Substitutions in a minibinder against an IstB-like protein

The target was an IstB-like ATP-binding protein domain-containing protein from Erysipelotrichales, possibly a single domain of it.

Target sequence: MEANEMKALSICERYAATFDSNDKYGLLLHCAADSTAECVSTITKVVSHLGSSIVQADSLTICKNLQMPSGKSSREYKRLLSCDLLIIERLDALLDSSSDVYMVEHIYAVIDGRYKSGKPMVVTIDHDPMSLRDALQEQQQRILDRILERCYPIA

Starting binder: MISPEQNRAQLALLEEDEDADLIKKFRRLVESGAPEEELAPLREKLARLKEKFREKRAAIRARFER

Every structure and effect described here was computed by prediction, not measured.

1. The first mutant combined binder E31→R, in helix 2, with L49→F, in helix 3. E31 had grazed target K45, and L49 had rested on target T18. The predicted interface was far worse than that of the working design (the best so far), which stayed unchanged. F49 still met T18, and R31 only brushed target E38 and T42, so the contacts offered little explanation.

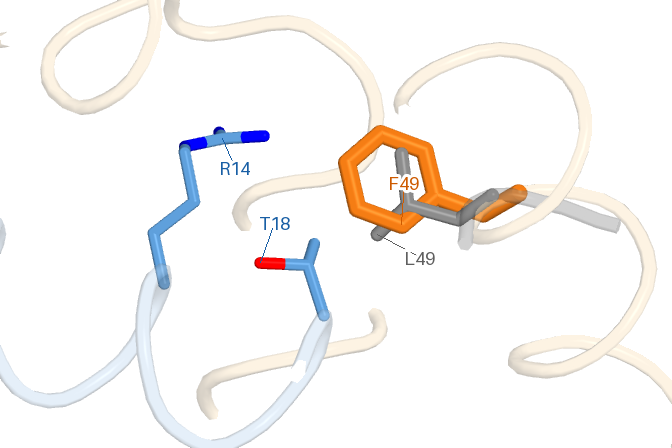
L49→F near target R14 and T18, with the old side chain gray, the new one orange and target residues blue. Throughout, dashed lines are the polar contacts of just the one model drawn; the description keeps to bonds found in a majority of the models.

2. L11→K and L13→S both fell in helix 1, where L11 had lain against target Y152 and I154, and L13 had skimmed target R14. The model suggested much looser binding. It could not place the binder reliably, but a charge at position 11 plausibly suited that hydrophobic patch poorly.

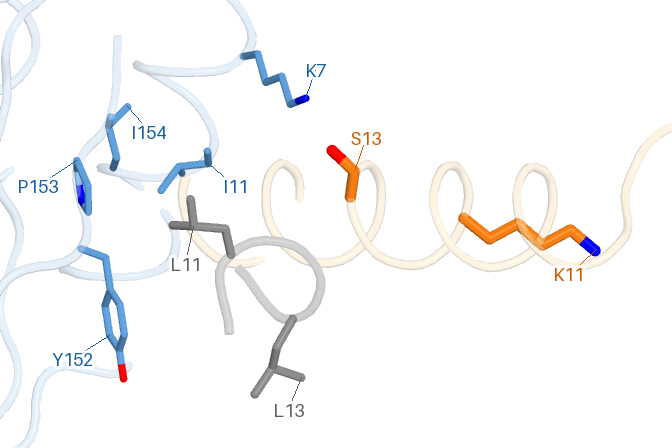
L11→K and L13→S, overlaid on the earlier pose, with target K7, I11, Y152, P153 and I154.

3. I2→M changed an N-terminal residue nestled against target Y25, E149 and Y152. R27→Y replaced a helix 2 arginine that lay across target T42 and V46 and formed a salt bridge with target E13. Predicted binding was greatly weakened. M2 lost E149, and Y27 hydrogen-bonded to T42 but could not replace the ion pair; either loss may have mattered.

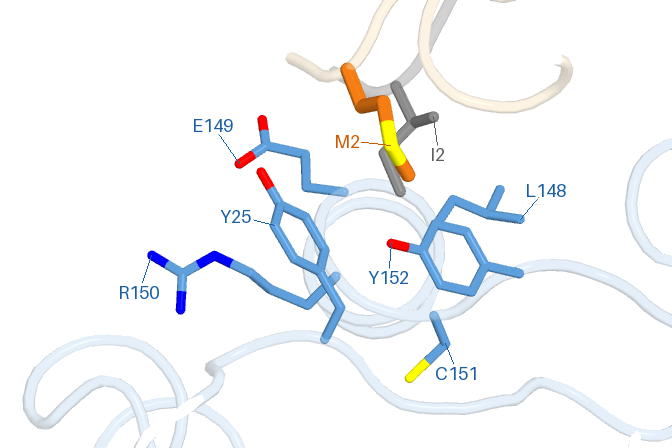
I2→M beside target Y25 and L148 through Y152.

4. A20→Q, in helix 2, came with F53→D, in helix 3. A20 had hardly reached target R14, while F53 had leaned on target T18. The predicted interface was better, and this mutant became the working design. Q20 hydrogen-bonded to target S10, and D53 kept the T18 contact while forming a salt bridge with R14. Binder K24 also paired with target E13. Giving these polar groups complementary partners probably helped, though neither substitution could be credited alone.

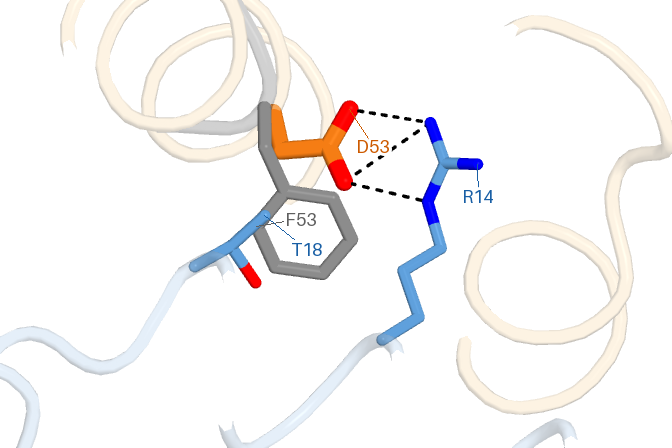
F53→D with target R14 and T18.

5. E16→S altered the loop after helix 1, where E16 had held target R14 through a salt bridge and a backbone hydrogen bond. R61→Y replaced a helix 3 residue that paired with target D23, touched Y25 and hydrogen-bonded to Y152. The model indicated tighter binding, and both substitutions were carried forward. S16 kept the backbone bond, while Y61 hydrogen-bonded to D23 and lay against both D23 and Y25. Binder Q6 gained hydrogen bonds to target Y25 and Y152, and binder E65 a salt bridge to target K24. This network may have outweighed the lost ion pairs.

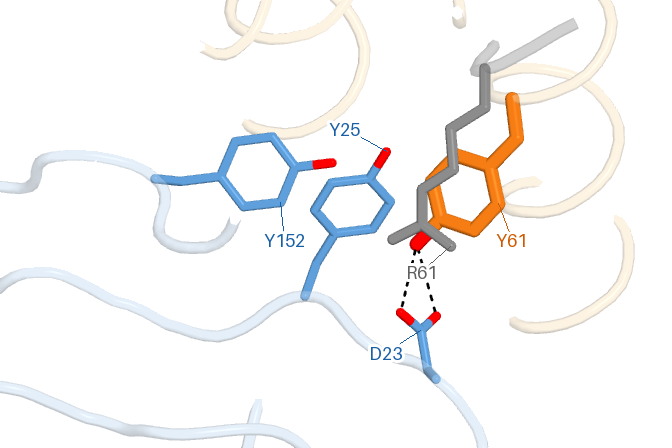
R61→Y with target D23, Y25 and Y152.

6. N7→G removed a helix 1 side chain at the fringe of target Y152 and P153, and R57→V removed a helix 3 salt bridge to target D23. Binding was predicted to weaken sharply. V57 scarcely reached D23, and binder Y61 no longer packed against that aspartate. The lost charge pair was a likely cause, although glycine could also have destabilized helix 1.

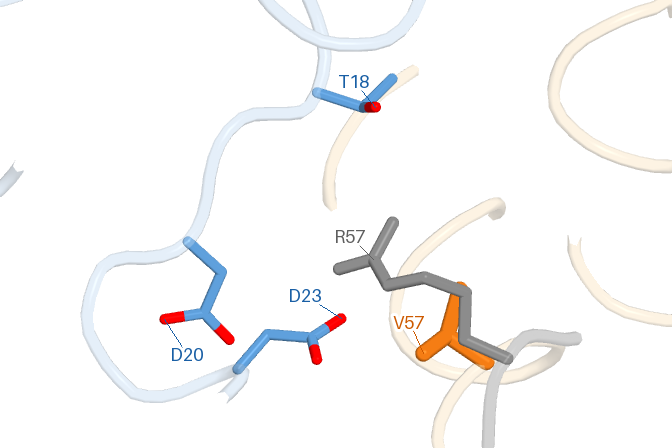
R57→V with target T18, D20 and D23.

7. E31→L was paired with E65→I. E31 had only skirted target T42 and K45, whereas E65, near the C-terminus, had a salt bridge to target K24 and a hydrogen bond to Y25. The computed interface was far worse, with no dependable placement of the binder. Isoleucine could supply neither polar interaction, which may account for part of the drop.

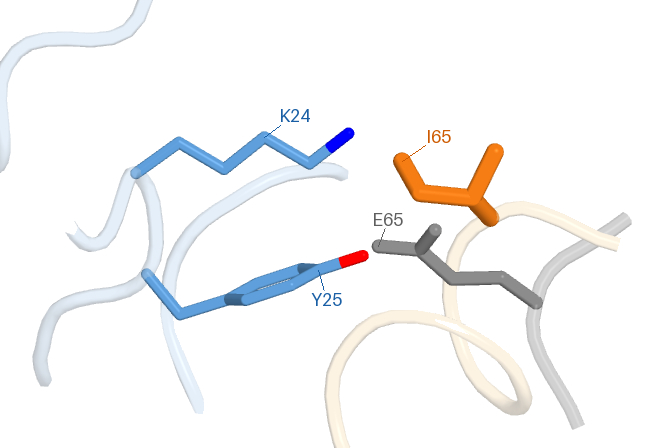
E65→I, overlaid on the earlier pose, with target K24 and Y25.

8. L11→Y and R54→F changed residues that were by now peripheral, L11 near target Y152, P153 and I154, and R54 near target D20. The modeled complex pointed to much looser binding. Y11 made fuller contact with target I11, Y152 and I154, and F54 stayed marginal, but binder L14 lost its packing against target R14 and D53 its salt bridge. The added bulk may have disturbed the grip on that arginine.

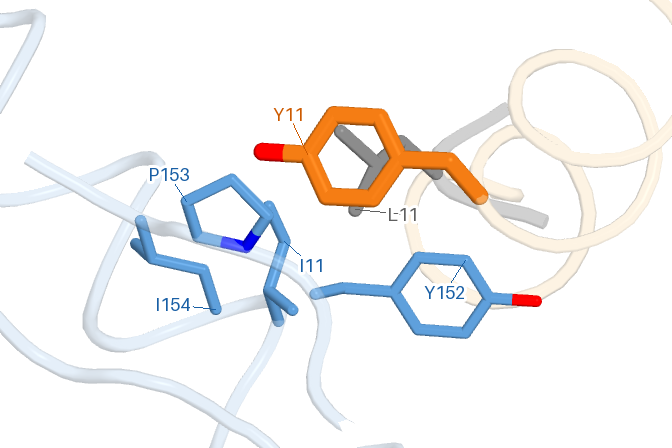
L11→Y with target I11, Y152, P153 and I154.

9. Q20→M and V30→A both lay in helix 2. Q20 had hydrogen-bonded to target S10, and V30 had sat against target K45 and H49. Predicted binding fell steeply. M20 touched S10 and target R14 without the hydrogen bond, and A30 reached only H49. The binder shifted, pulling I2 from target Y25, L148 and E149, so the original side chains may have helped hold it in register.

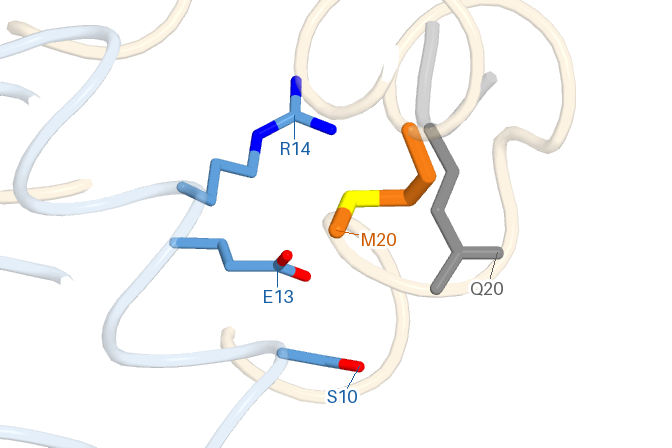
Q20→M with target S10, E13 and R14.

10. F26→W enlarged the helix 2 ring that rested on target V46 and L50, and L49→R put a charge where leucine had met target T18. The predicted interface was much poorer, and the binder's position was uncertain. Tryptophan may have been too large, or position 49 may prefer a compact aliphatic residue, as the first mutant also hinted.

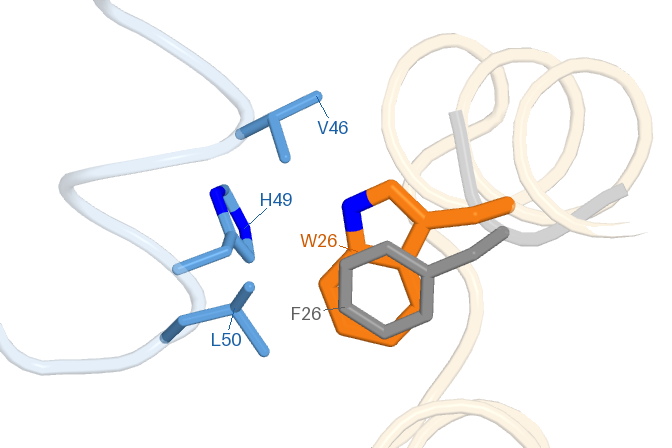
F26→W, overlaid on the earlier pose, with target V46, H49 and L50.

11. Q10→N and L13→M were made in helix 1, where Q10 had lain against target Y152 and the L13 backbone had hydrogen-bonded to target R14. The model suggested far weaker binding. Both new residues touched Y152, N10 with hydrogen bonds, but the binder moved: M1 left target M130, and I2 left target Y25 and L148. The local gains apparently came at the expense of the N-terminal anchor.

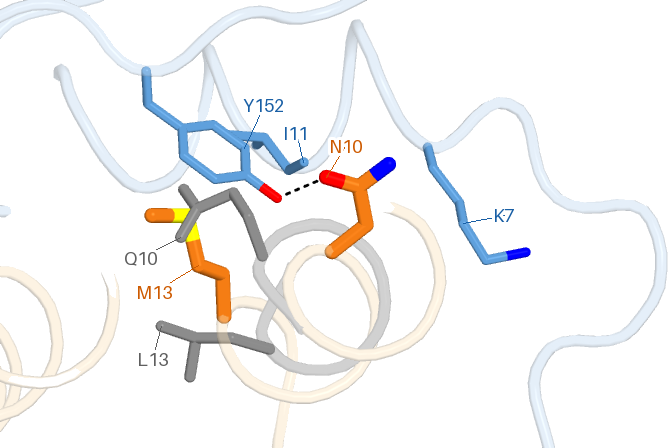
Q10→N and L13→M with target K7, I11 and Y152, the old binder overlaid on the new pose.

12. E15→D and I23→V each removed one carbon. E15, ending helix 1, had touched target K7 and I11, while I23, in helix 2, had fitted against target E13, R14 and A17. Binding was predicted to be greatly reduced. V23 kept those neighbors, but D15 made no lasting contact, and the binder slid, again losing N-terminal contacts. Reach probably mattered at one or both positions.

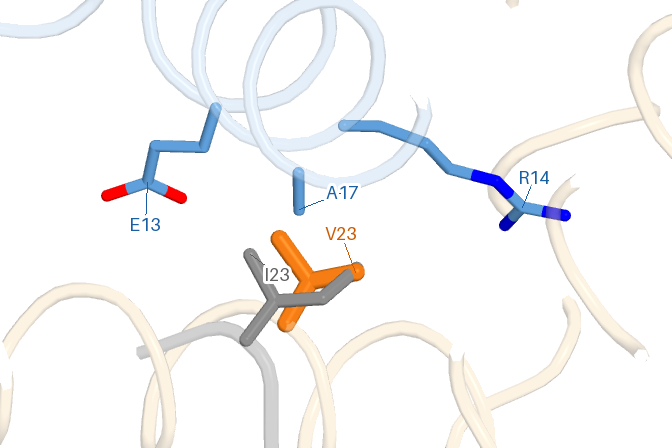
I23→V with target E13, R14 and A17.

13. I2→L came with the loop substitution E18→Q. I2 had contacted target Y25 and E149 through Y152, with a backbone hydrogen bond to L148, and the E18 backbone had bonded to target R14. The computed interface was worse. Q18 preserved its bond, whereas L2 lost L148, R150 and C151. As with methionine earlier, the poorer fit suggested a preference for isoleucine's β-branched shape.

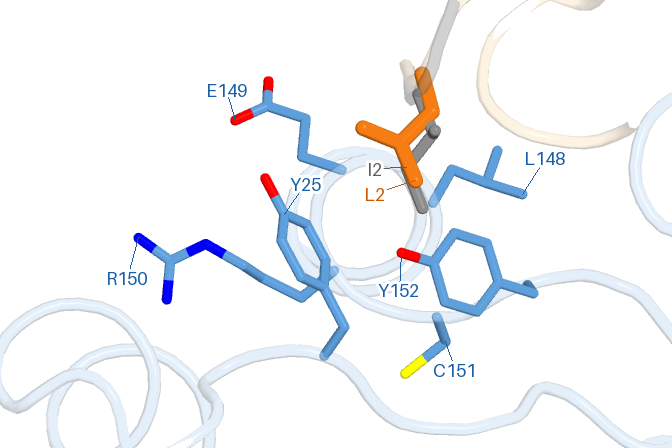
I2→L against target Y25 and L148 through Y152.

14. I2→L, at that same N-terminal site, was next combined with D53→Y, replacing the aspartate that paired with target R14 and touched T18. The model indicated much looser binding. L2 shed the same contacts, and Y53 traded the salt bridge for a hydrogen bond and packing against R14. Binder K24 also lost target E13. The steeper fall than in the previous mutant argued for a negative charge at position 53.

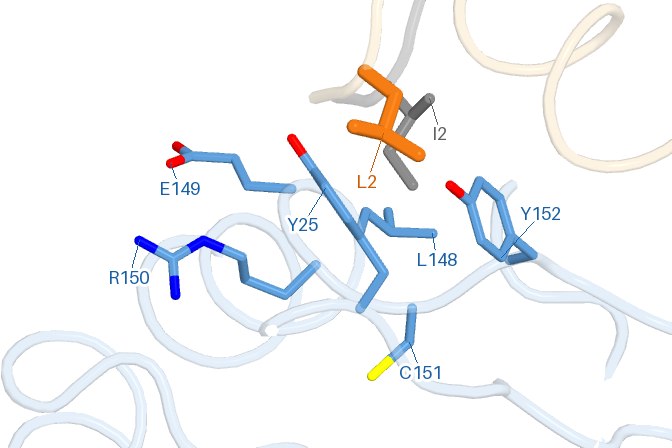
I2→L in this mutant, with target Y25 and L148 through Y152.

15. R27→M and E65→R changed two charged residues. R27 had bridged to target E13 and E38, and E65 had engaged target K24 and Y25. Predicted binding was weakened. M27 still lay along E13, T42 and V46 but had no ion pairs, and R65, now like-charged with K24, made no stable contact. Packing alone seemed insufficient at position 27, though the charge reversal could equally have been responsible.

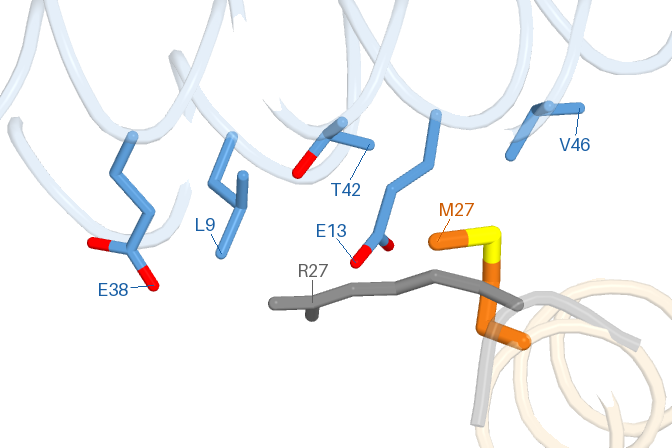
R27→M with target L9, E13, E38, T42 and V46.

16. E18→K reversed the charge of a residue whose backbone bonded to target R14, and L46→V shortened a helix 3 side chain just within reach of target A17 and L50. The predicted interface was about equal to that of the working design, which was retained. K18 kept the bond, and V46 settled against A17. Position 18 was probably tolerant because it worked through its main chain.

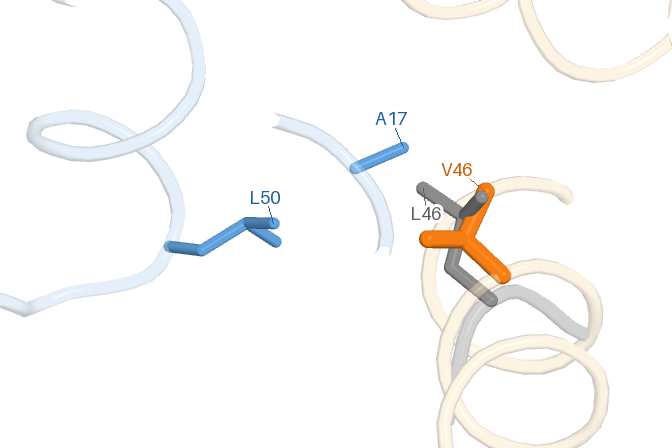
Binder L46→V with target A17 and L50.

17. L13→A and L14→F altered neighbors in helix 1. The L13 backbone had bonded to target R14, and L14 had sat among target I11, R14 and Y15. The modeled complex suggested looser binding. F14 kept the same partners, but A13 lost the hydrogen bond, perhaps because the larger ring next door nudged the backbone.

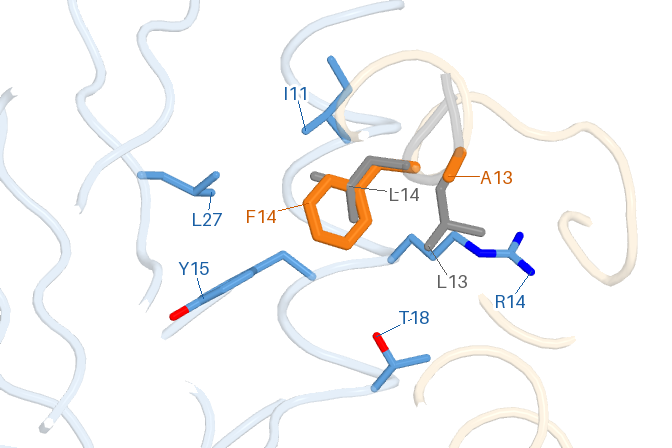
L13→A and L14→F with target I11, R14, Y15, T18 and L27.

18. Q6→E, in helix 1, accompanied K24→F, in helix 2. Q6 had hydrogen-bonded to target Y25 and Y152, and binder K24 had paired with target E13. Predicted binding dropped sharply. E6 found no steady partner, F24 only grazed E13, and I2 lost target Y25, L148 and E149. Losing polar links in two separate places probably loosened the whole arrangement.

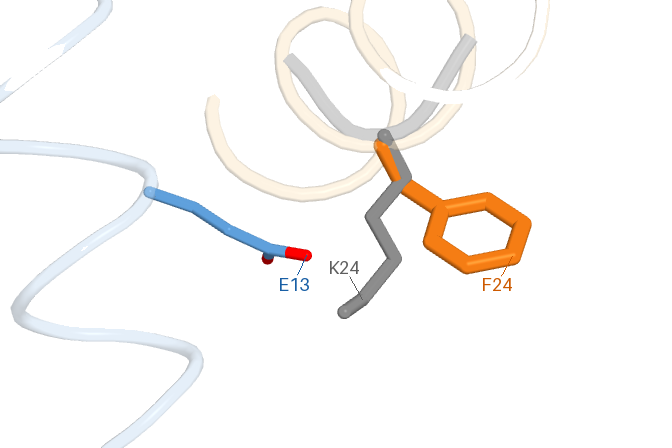
Binder K24→F with target E13.

The best design overall was the fifth mutant, carrying E16→S, A20→Q, F53→D and R61→Y. Its interface was confidently modeled and predicted to be far better than the starting one.

Final binder: MISPEQNRAQLALLESDEDQDLIKKFRRLVESGAPEEELAPLREKLARLKEKDREKRAAIYARFER

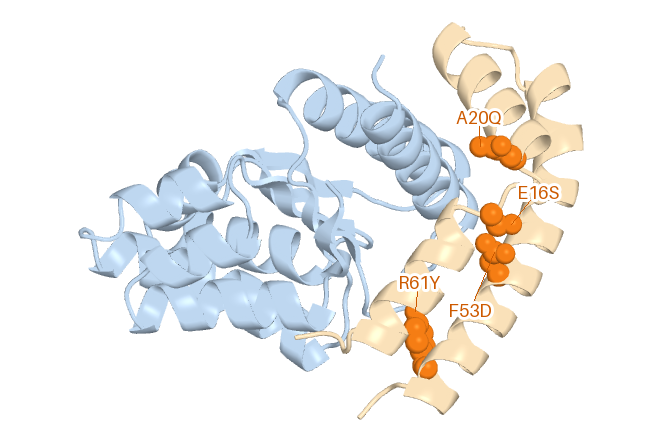
The final complex, with the target pale blue, the binder pale orange and the substituted side chains as orange spheres.

Because substitutions came in pairs, preferences at single positions remained inferences. The predictions favored surrounding target R14 with an aspartate at binder position 53, aliphatic L14 and I23, and backbone hydrogen bonds from positions 13, 16 and 18. They favored complementary charges elsewhere too: binder K24 and R27 for target E13, R57 for target D23, and E65 for target K24.

Around target Y25 and Y152, the preferred binder residues were isoleucine at 2, glutamines at 6 and 10, and tyrosine at 61. Binder Q20 supplied a hydrogen bond to target S10, F26 and V30 covered the target surface from K45 to L50, and L49 met target T18. The changes to avoid, by these predictions, were exchanging salt bridges for hydrophobic contacts at 24, 27, 53, 57 or 65, enlarging the nonpolar residues at 11, 14, 26 or 49, and trimming side chains whose reach seemed to keep the N-terminus seated.